# Fitting a minibinder to MraZ

The binder covered two neighbouring surfaces of MraZ, a transcriptional repressor from Mycoplasmatota: a loop and strand near the N-terminus with an adjacent helix, and a helical stretch near the C-terminus.

Target sequence: MNNIYGQFNRNLDDRNRVILPVKIRDLLGTKFYITIGMNGVIELRSEKEFQKLTESLTYESNFDPLVRKLKRFWLGNSQEIELDSQNRFIIPKTYLDKAAIQKEVLLLGVGDIVEIWNPQVYQQYLDSISEEELLEAANAFASRQNAFK

Starting binder, 92 residues: GLEELFDEAIRAAEQGDAEAAYRVFEEIYRRLEAGGPPENVRQQLEVIRQTLERVYLAGPDDEDYIPFNEATRKLLSLQFKVLQVLVNNWLQ

This is the structural model for those sequences.
Amino acid sequence: MNNIYGQFNRNLDDRNRVILPVKIRDLLGTKFYITIGMNGVIELRSEKEFQKLTESLTYESNFDPLVRKLKRFWLGNSQEIELDSQNRFIIPKTYLDKAAIQKEVLLLGVGDIVEIWNPQVYQQYLDSISEEELLEAANAFASRQNAFK
Amino acid sequence: GLEELFDEAIRAAEQGDAEAAYRVFEEIYRRLEAGGPPENVRQQLEVIRQTLERVYLAGPDDEDYIPFNEATRKLLSLQFKVLQVLVNNWLQ
Repeated sequence: MNNIYGQFNRNLDDRNRVILPVKIRDLLGTKFYITIGMNGVIELRSEKEFQKLTESLTYESNFDPLVRKLKRFWLGNSQEIELDSQNRFIIPKTYLDKAAIQKEVLLLGVGDIVEIWNPQVYQQYLDSISEEELLEAANAFASRQNAFK
Repeated sequence: GLEELFDEAIRAAEQGDAEAAYRVFEEIYRRLEAGGPPENVRQQLEVIRQTLERVYLAGPDDEDYIPFNEATRKLLSLQFKVLQVLVNNWLQ
């Protein structure tokens, strides 16, 4: 399936449920994983993408105690989610608290992963990034890709 | 040339002209796809495509619709600038 990009604004209902946008459901399926990422942002992964994460961490954790700490963090904070008949899912309260989400929810497609943000926190993040810094990062990334030709 | 198309796309995005931005993007897309672009270029093309589909093609009743307000215009302009950086590196 195609990757998903861009912002989708939603609201939590009284039971902390959010309706998953259809385009995101097409990416993730009706069963997927929720976790909190290294930057404190909620992440949604399809089963396939979650397997990639667990395989990478499991292989490296056999050789590195720091990677074993990362494995505990990501896998220990992960939960399987299943959509209800109205394409809604519950976001756990502990995740909402960590993400500072009260009612408004921003779902952000970044390819094969979907992030969940407080919209105002995301806007502050965007405001903190200078255009010059972002374009410099893009140039460095592109230069690394060209070197492998 | 392609540099002129990028300048035109960026200007159209900043001015809020979704139709012009879409039209110029389609021409950029056509030229780049013919050359077999690398993954980072292909991903950025899809990012821009999905933004334009939502600001220009989606109607207000569509769940995909986003308004082409000042924040979205700045976002689209930046998306084109990032694409230009990636393309310039690819075609050097």

The binder's third helix and following loop lay mainly against the target's Tyr5, Gln7, Phe8, Arg10 and Lys23, while its fourth helix ran from target Glu131 to Asn146. Every structure and every gain, loss or tie below was computed, not measured. Each candidate was compared with the reference, the best design up to that point. Swapped residues always belong to the binder.

## 1. Positions 63 and 82

With tryptophan in place of Glu63 and leucine in place of Val82, the candidate ranked worse. Glu63 had formed a salt bridge with target Arg10, and Val82 had grazed Leu135 and Ala138. Lost charge or added bulk could have been responsible, but the new complex was too uncertain to interpret.

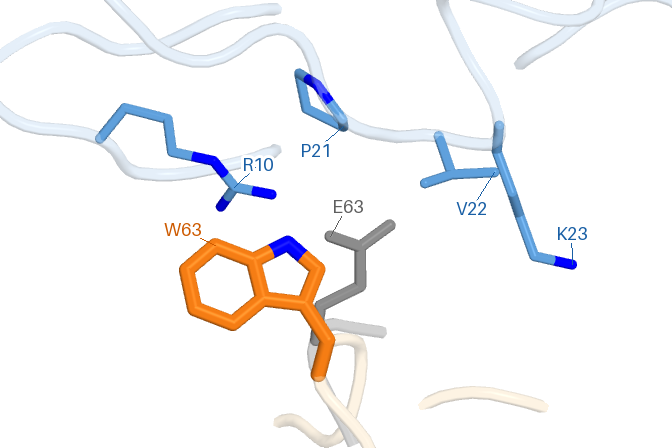
Tryptophan (orange) in place of Glu63 (gray), overlaid on the earlier pose, with target Arg10, Val22 and Lys23 (blue). Only one of the repeated predictions is pictured each time, with dashes for its possible hydrogen bonds; the discussion ignores those that don't recur across predictions.

## 2. Position 86

Phenylalanine in place of Leu86 ranked far better and became the reference. Leucine had scarcely reached target Ala138 and Ala142, whereas the ring packed against both and against Phe141. Small alanines leave room on a helix face, and the larger hydrophobic side chain probably filled it.

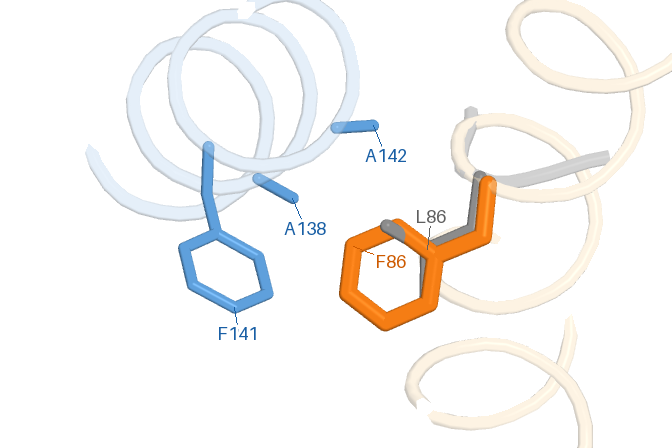
Phenylalanine in place of Leu86, with target Ala138, Phe141 and Ala142.

## 3. Positions 46 and 53

A candidate with glutamine in place of Glu46 and arginine in place of Glu53 ranked far worse, with no reliable pose. Glu46 had rested on target Tyr5, and Glu53 had paired with Lys23. Arginine may have repelled that lysine, though neither swap was tested alone.

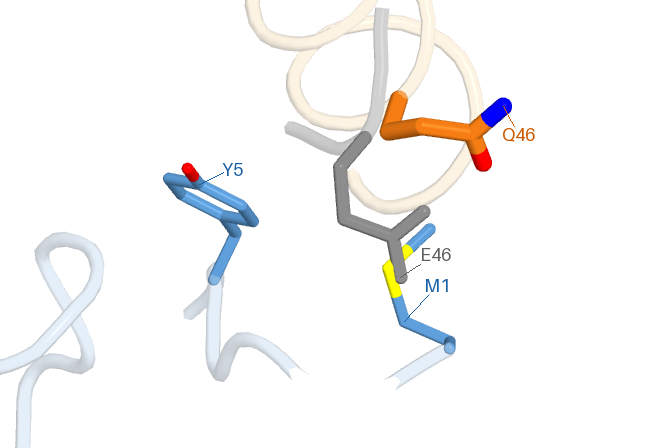
Glutamine in place of Glu46, with target Met1 and Tyr5.

## 4. Position 53

Aspartate in place of Glu53 left the ranking about level, and the reference stayed. The shorter acid lost the salt bridge to target Lys23 and found no lasting partner, suggesting that this bridge contributed little.

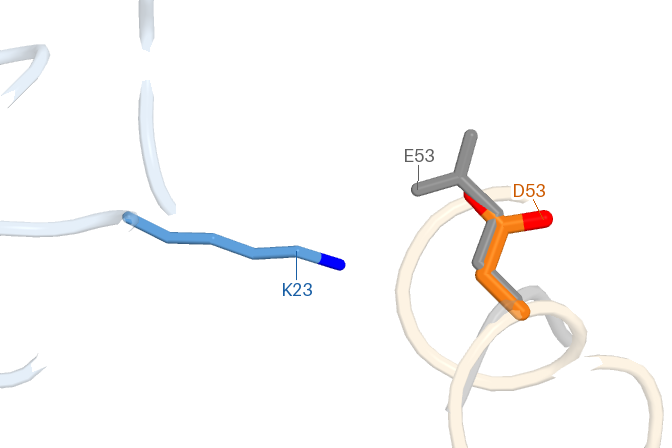
Aspartate in place of Glu53, with target Lys23.

## 5. Position 50

Aspartate in place of Gln50 ranked far worse. Glutamine had packed against target Ile4 and Tyr5 and hydrogen-bonded to the backbone of Asn3 and Tyr5. No dependable pose emerged, but a short, charged group would plausibly be costly to bury against this loop.

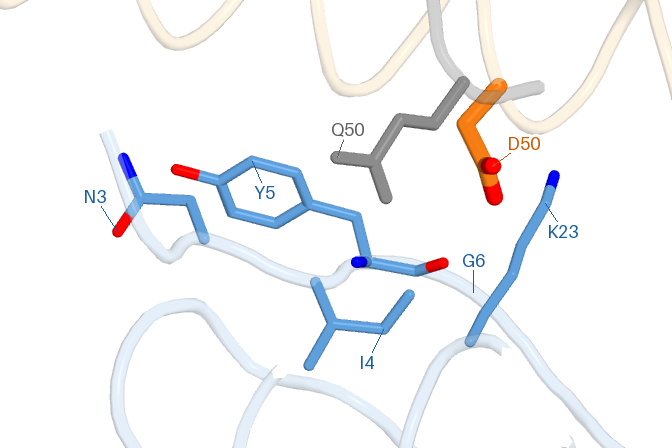
Aspartate in place of Gln50, with target Asn3 to Gly6 and Lys23.

## 6. Positions 54 and 89

The candidate carrying glutamine in place of Arg54 and histidine in place of Asn89 ranked better, and both swaps were kept. Gln54 preserved the hydrogen bond to target Gln7's backbone but gave up packing on Phe8, which binder Asp64 now touched. His89 traded a hydrogen bond to target Ser143 for one to Asn139, and packed on Ala142 and Ser143. Binder Gln50 also shifted its hydrogen bonding from the target's loop to Lys23. Either swap could have supplied the gain.

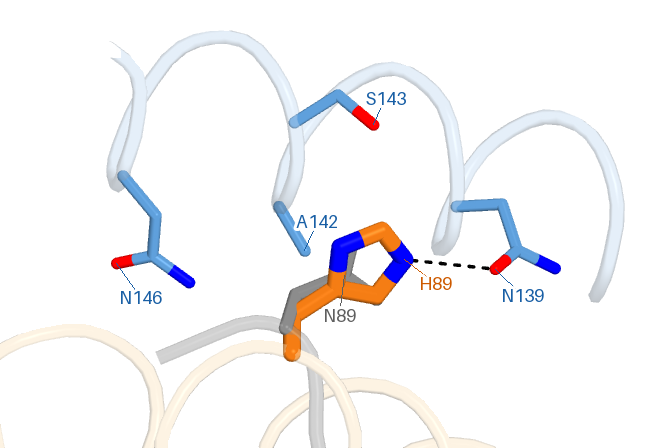
Histidine in place of Asn89, with target Asn139, Ala142, Ser143 and Asn146.

## 7. Position 78

With asparagine in place of Leu78, the design ranked far worse and could not be docked with confidence. Leucine had lain against target Glu131 and Leu134. An amide of similar size was probably too polar for that packing role.

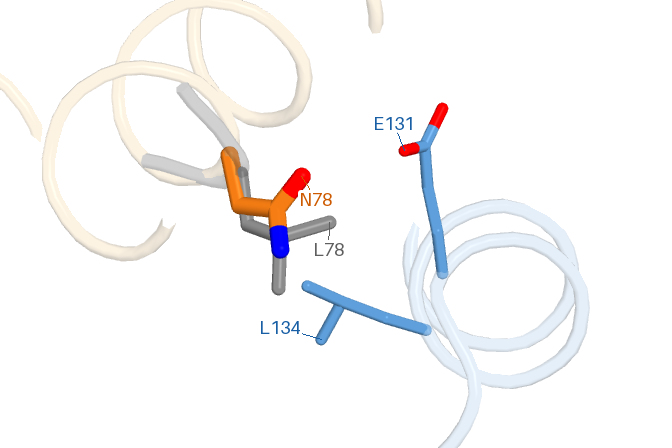
Asparagine in place of Leu78, with target Glu131 and Leu134.

## 8. Positions 50 and 85

Tyrosine in place of Gln50, together with phenylalanine in place of Val85, ranked far worse. Gln50 had contacted target Tyr5 and Lys23, and Val85 had sat against Ala138 and Asn139. Either ring might have crowded its site, but the pose was too uncertain to tell.

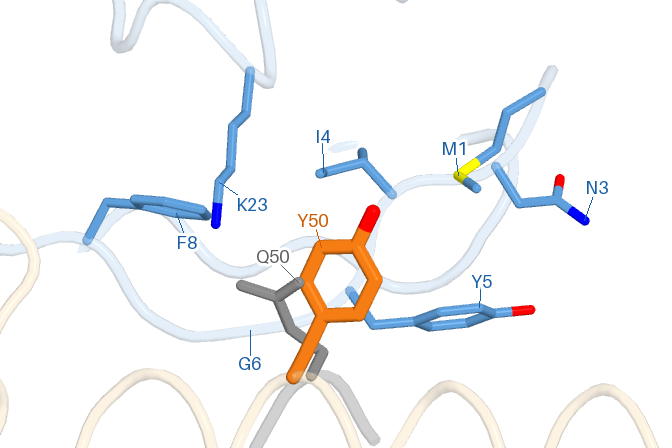
Tyrosine in place of Gln50, with target residues including Tyr5, Phe8 and Lys23.

## 9. Positions 50 and 81

Combining aspartate in place of Gln50 with arginine in place of Lys81 gave a candidate that ranked far worse. Arg81 kept the salt bridge to target Glu131 and added packing on Leu135. Asp50 still touched Tyr5 but lacked glutamine's hydrogen bond to Lys23. Having already fared badly alone, aspartate was the likelier cause.

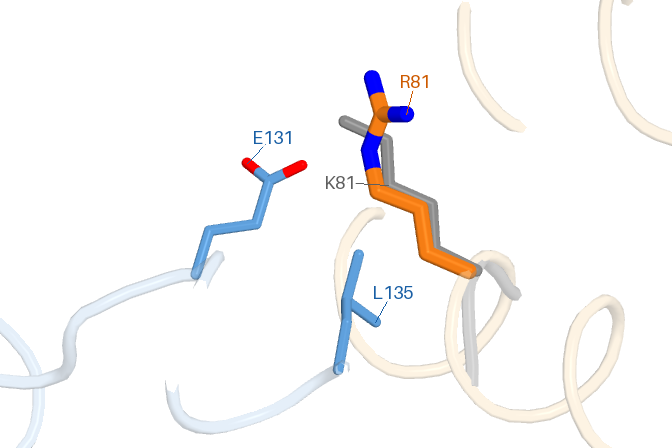
Arginine in place of Lys81, with target Glu131 and Leu135.

## 10. Position 81

Leucine in place of Lys81 ranked worse. It still packed against target Glu131 but could not form the salt bridge, and binder His89 lost its backbone hydrogen bond to Asn146. New bonds from binder Lys74 to the target backbone did not compensate, so the charge at 81 probably mattered.

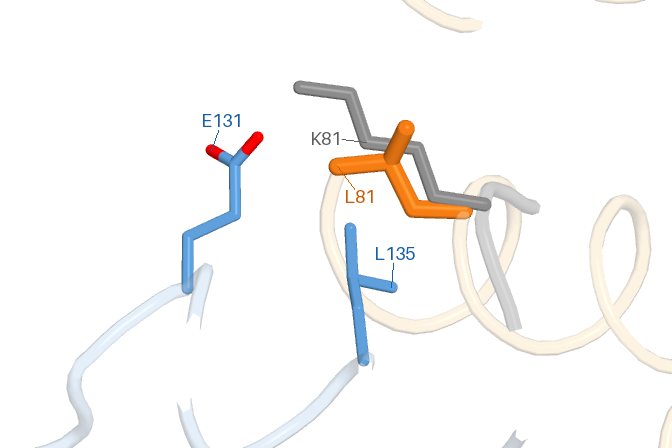
Leucine in place of Lys81, with target Glu131 and Leu135.

## 11. Positions 40 and 72

With tyrosine in place of Asn40 and asparagine in place of Thr72, the candidate ranked better and took over as reference. Asn40 had packed only on target Phe141; tyrosine also covered Ala142 and Gln145 and hydrogen-bonded to Asn146. Thr72 had lacked a steady partner, whereas asparagine bonded to target Gln7. Binder Lys74 also gained bonds to the backbone of Leu126 and Asp127. Both swaps added contacts, so the credit could not be divided.

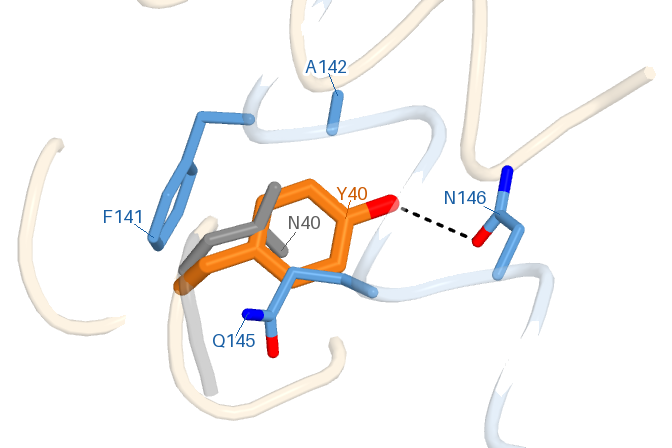
Tyrosine in place of Asn40, with target Phe141, Ala142, Gln145 and Asn146.

## 12. Positions 40 and 50

Leucine in place of Tyr40 and valine in place of Gln50 ranked about the same and were not adopted. Leu40 retained tyrosine's packing partners and reached target Phe148, while Val50 stayed on Tyr5. Their hydrogen bonds to Asn146 and Lys23 disappeared, suggesting that packing mattered more at these sites, although opposing effects could have cancelled.

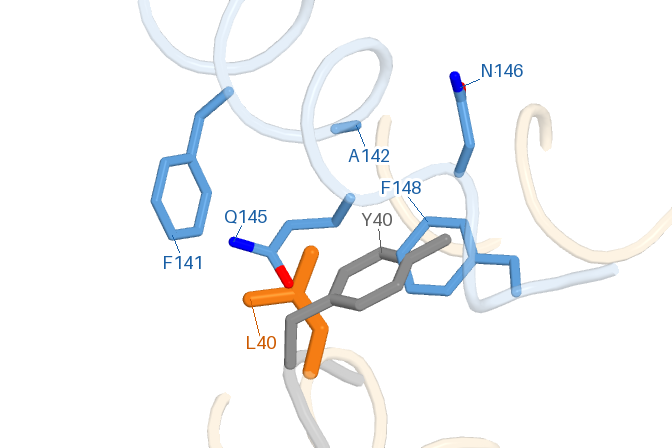
Leucine in place of Tyr40, with target Phe141, Ala142, Gln145, Asn146 and Phe148.

## 13. Positions 64 and 66

The design ranked worse with valine in place of both Asp64 and Ile66. Val66 still packed on target Gln7. Val64 kept contact with Phe8 and touched Lys23, but the salt bridge to Arg10 was gone, as was binder Glu63's packing on that arginine. A weaker hold on Arg10 was a plausible cause.

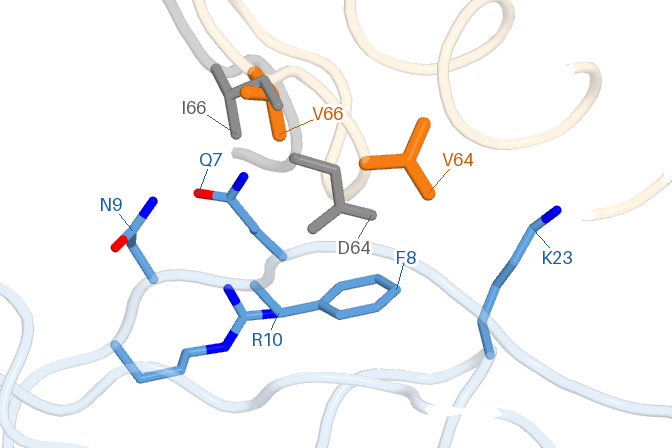
Valines in place of Asp64 and Ile66, with target Gln7 to Arg10 and Lys23.

## 14. Positions 64 and 71

Phenylalanine in place of Asp64, paired with leucine in place of Ala71, ranked worse. Leu71 packed on target Gln123 and Leu126, which alanine had only brushed. Phe64, like valine, touched Phe8 and Lys23 but gave up the Arg10 salt bridge. The repeated pattern pointed toward an acid at 64, without isolating its effect.

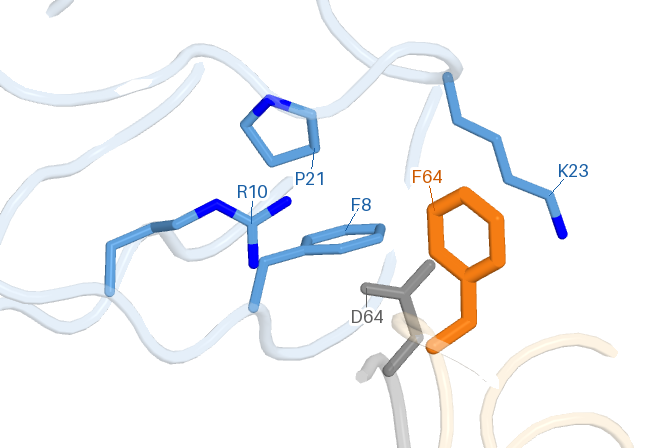
Phenylalanine in place of Asp64, with target Phe8, Arg10, Pro21 and Lys23.

## 15. Positions 46 and 71

Lysine in place of Glu46 and methionine in place of Ala71 made little difference to the ranking, and the reference stood. Lys46 packed on target Tyr5 as glutamate had, so charge seemed secondary there. Met71 reached Gln123 and Leu126 without evident benefit, while binder Lys74 lost its bond to the backbone of Ile129.

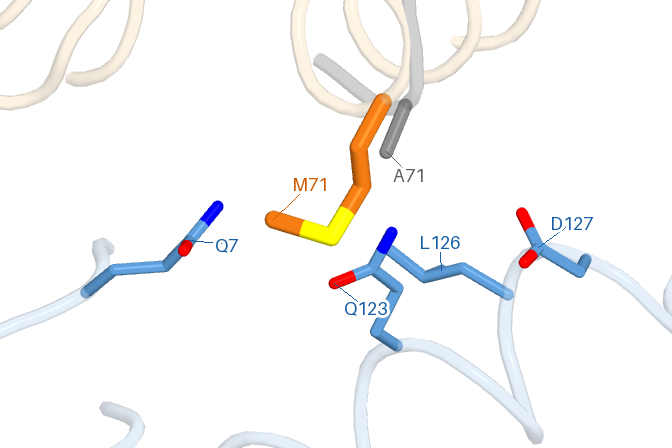
Methionine in place of Ala71, with target Gln7, Gln123, Leu126 and Asp127.

## 16. Positions 63 and 86

This candidate, with methionine in place of Glu63 and threonine in place of Phe86, ranked worse. Met63 stayed against target Arg10, with a backbone hydrogen bond but no salt bridge. Thr86 only grazed Ala142, abandoning Ala138 and Phe141. Given phenylalanine's earlier gain, losing the ring probably contributed.

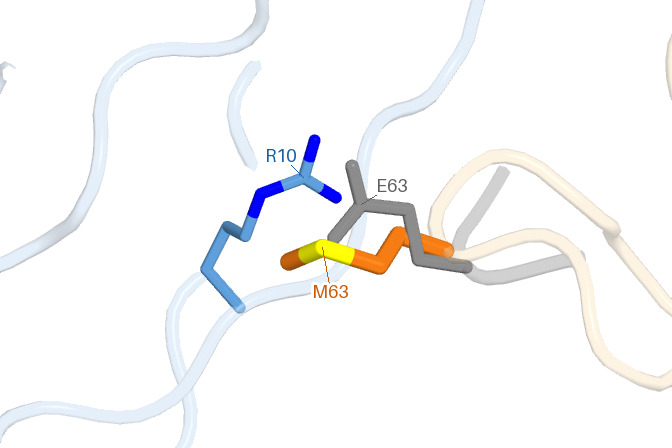
Methionine in place of Glu63, with target Arg10.

## 17. Positions 47 and 54

Phenylalanine in place of Val47 and glutamate in place of Gln54 together ranked far worse. Phe47 remained on target Tyr5, while Glu54 exchanged the hydrogen bond to Gln7's backbone for a salt bridge with Lys23. Unlike glutamine or arginine, glutamate cannot normally donate a side-chain hydrogen bond, which may have mattered, as may the bulk at 47.

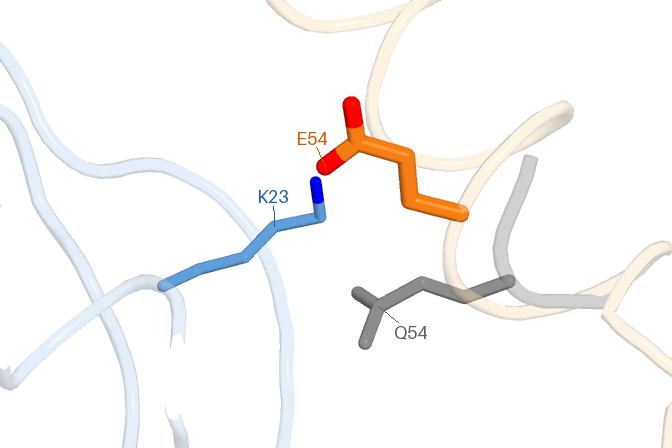
Glutamate in place of Gln54, with target Lys23 and the old binder overlaid on the new pose.

## 18. Position 72

Phenylalanine in place of Asn72 ranked far worse. The ring packed against target Gln7 but could not reproduce the hydrogen bond. Since the earlier threonine had also lacked that bond, bulk beside a polar residue may have added to the penalty.

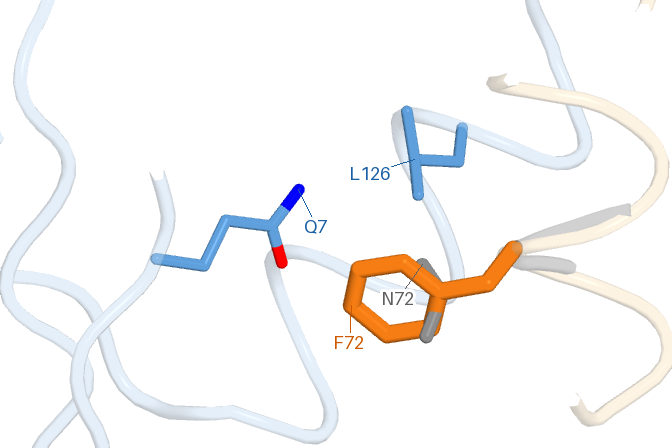
Phenylalanine in place of Asn72, with target Gln7 and Leu126.

## The final design

Candidate 11 was the best overall, carrying Tyr40, Gln54, Asn72, Phe86 and His89. It ranked far better than the start, with a confidently predicted interface.

Final sequence: GLEELFDEAIRAAEQGDAEAAYRVFEEIYRRLEAGGPPEYVRQQLEVIRQTLEQVYLAGPDDEDYIPFNEANRKLLSLQFKVLQVFVNHWLQ

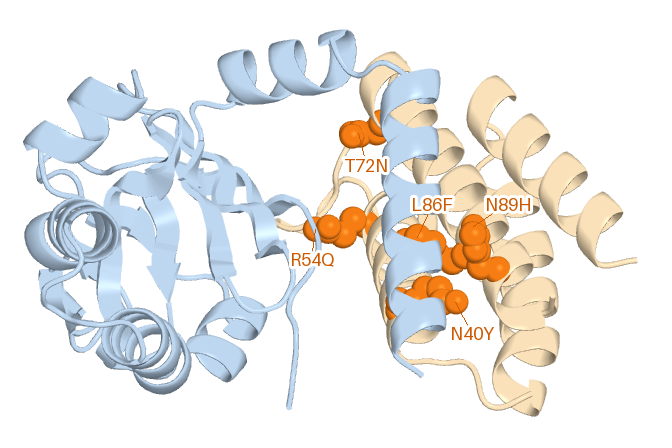
The final complex, with the target pale blue, the binder pale orange and side chains differing from the start as orange spheres.

## What this target wants

Along the target's C-terminal helix, the predictions favored hydrophobic packing: phenylalanine at binder position 86 over Ala138, Phe141 and Ala142, leucine at 78 against Leu134, and tyrosine or perhaps leucine at 40. They also favored lysine at 81 opposite Glu131. Histidine at 89 suited the polar residues near Asn139, though it was never tested alone.

On the N-terminal surface, they favored a hydrogen-bond donor at 54 and asparagine at 72 for target Gln7, an uncharged, modestly sized residue at 50 against Tyr5 and, less certainly, acids at 63 and 64 for Arg10.

The clearest predicted liabilities were aspartate at 50, phenylalanine at 72, asparagine at 78 and leucine at 81. Rings at 47, 50 and 85, arginine at 53 and glutamate at 54 also called for caution, although each ranked far worse only alongside another swap.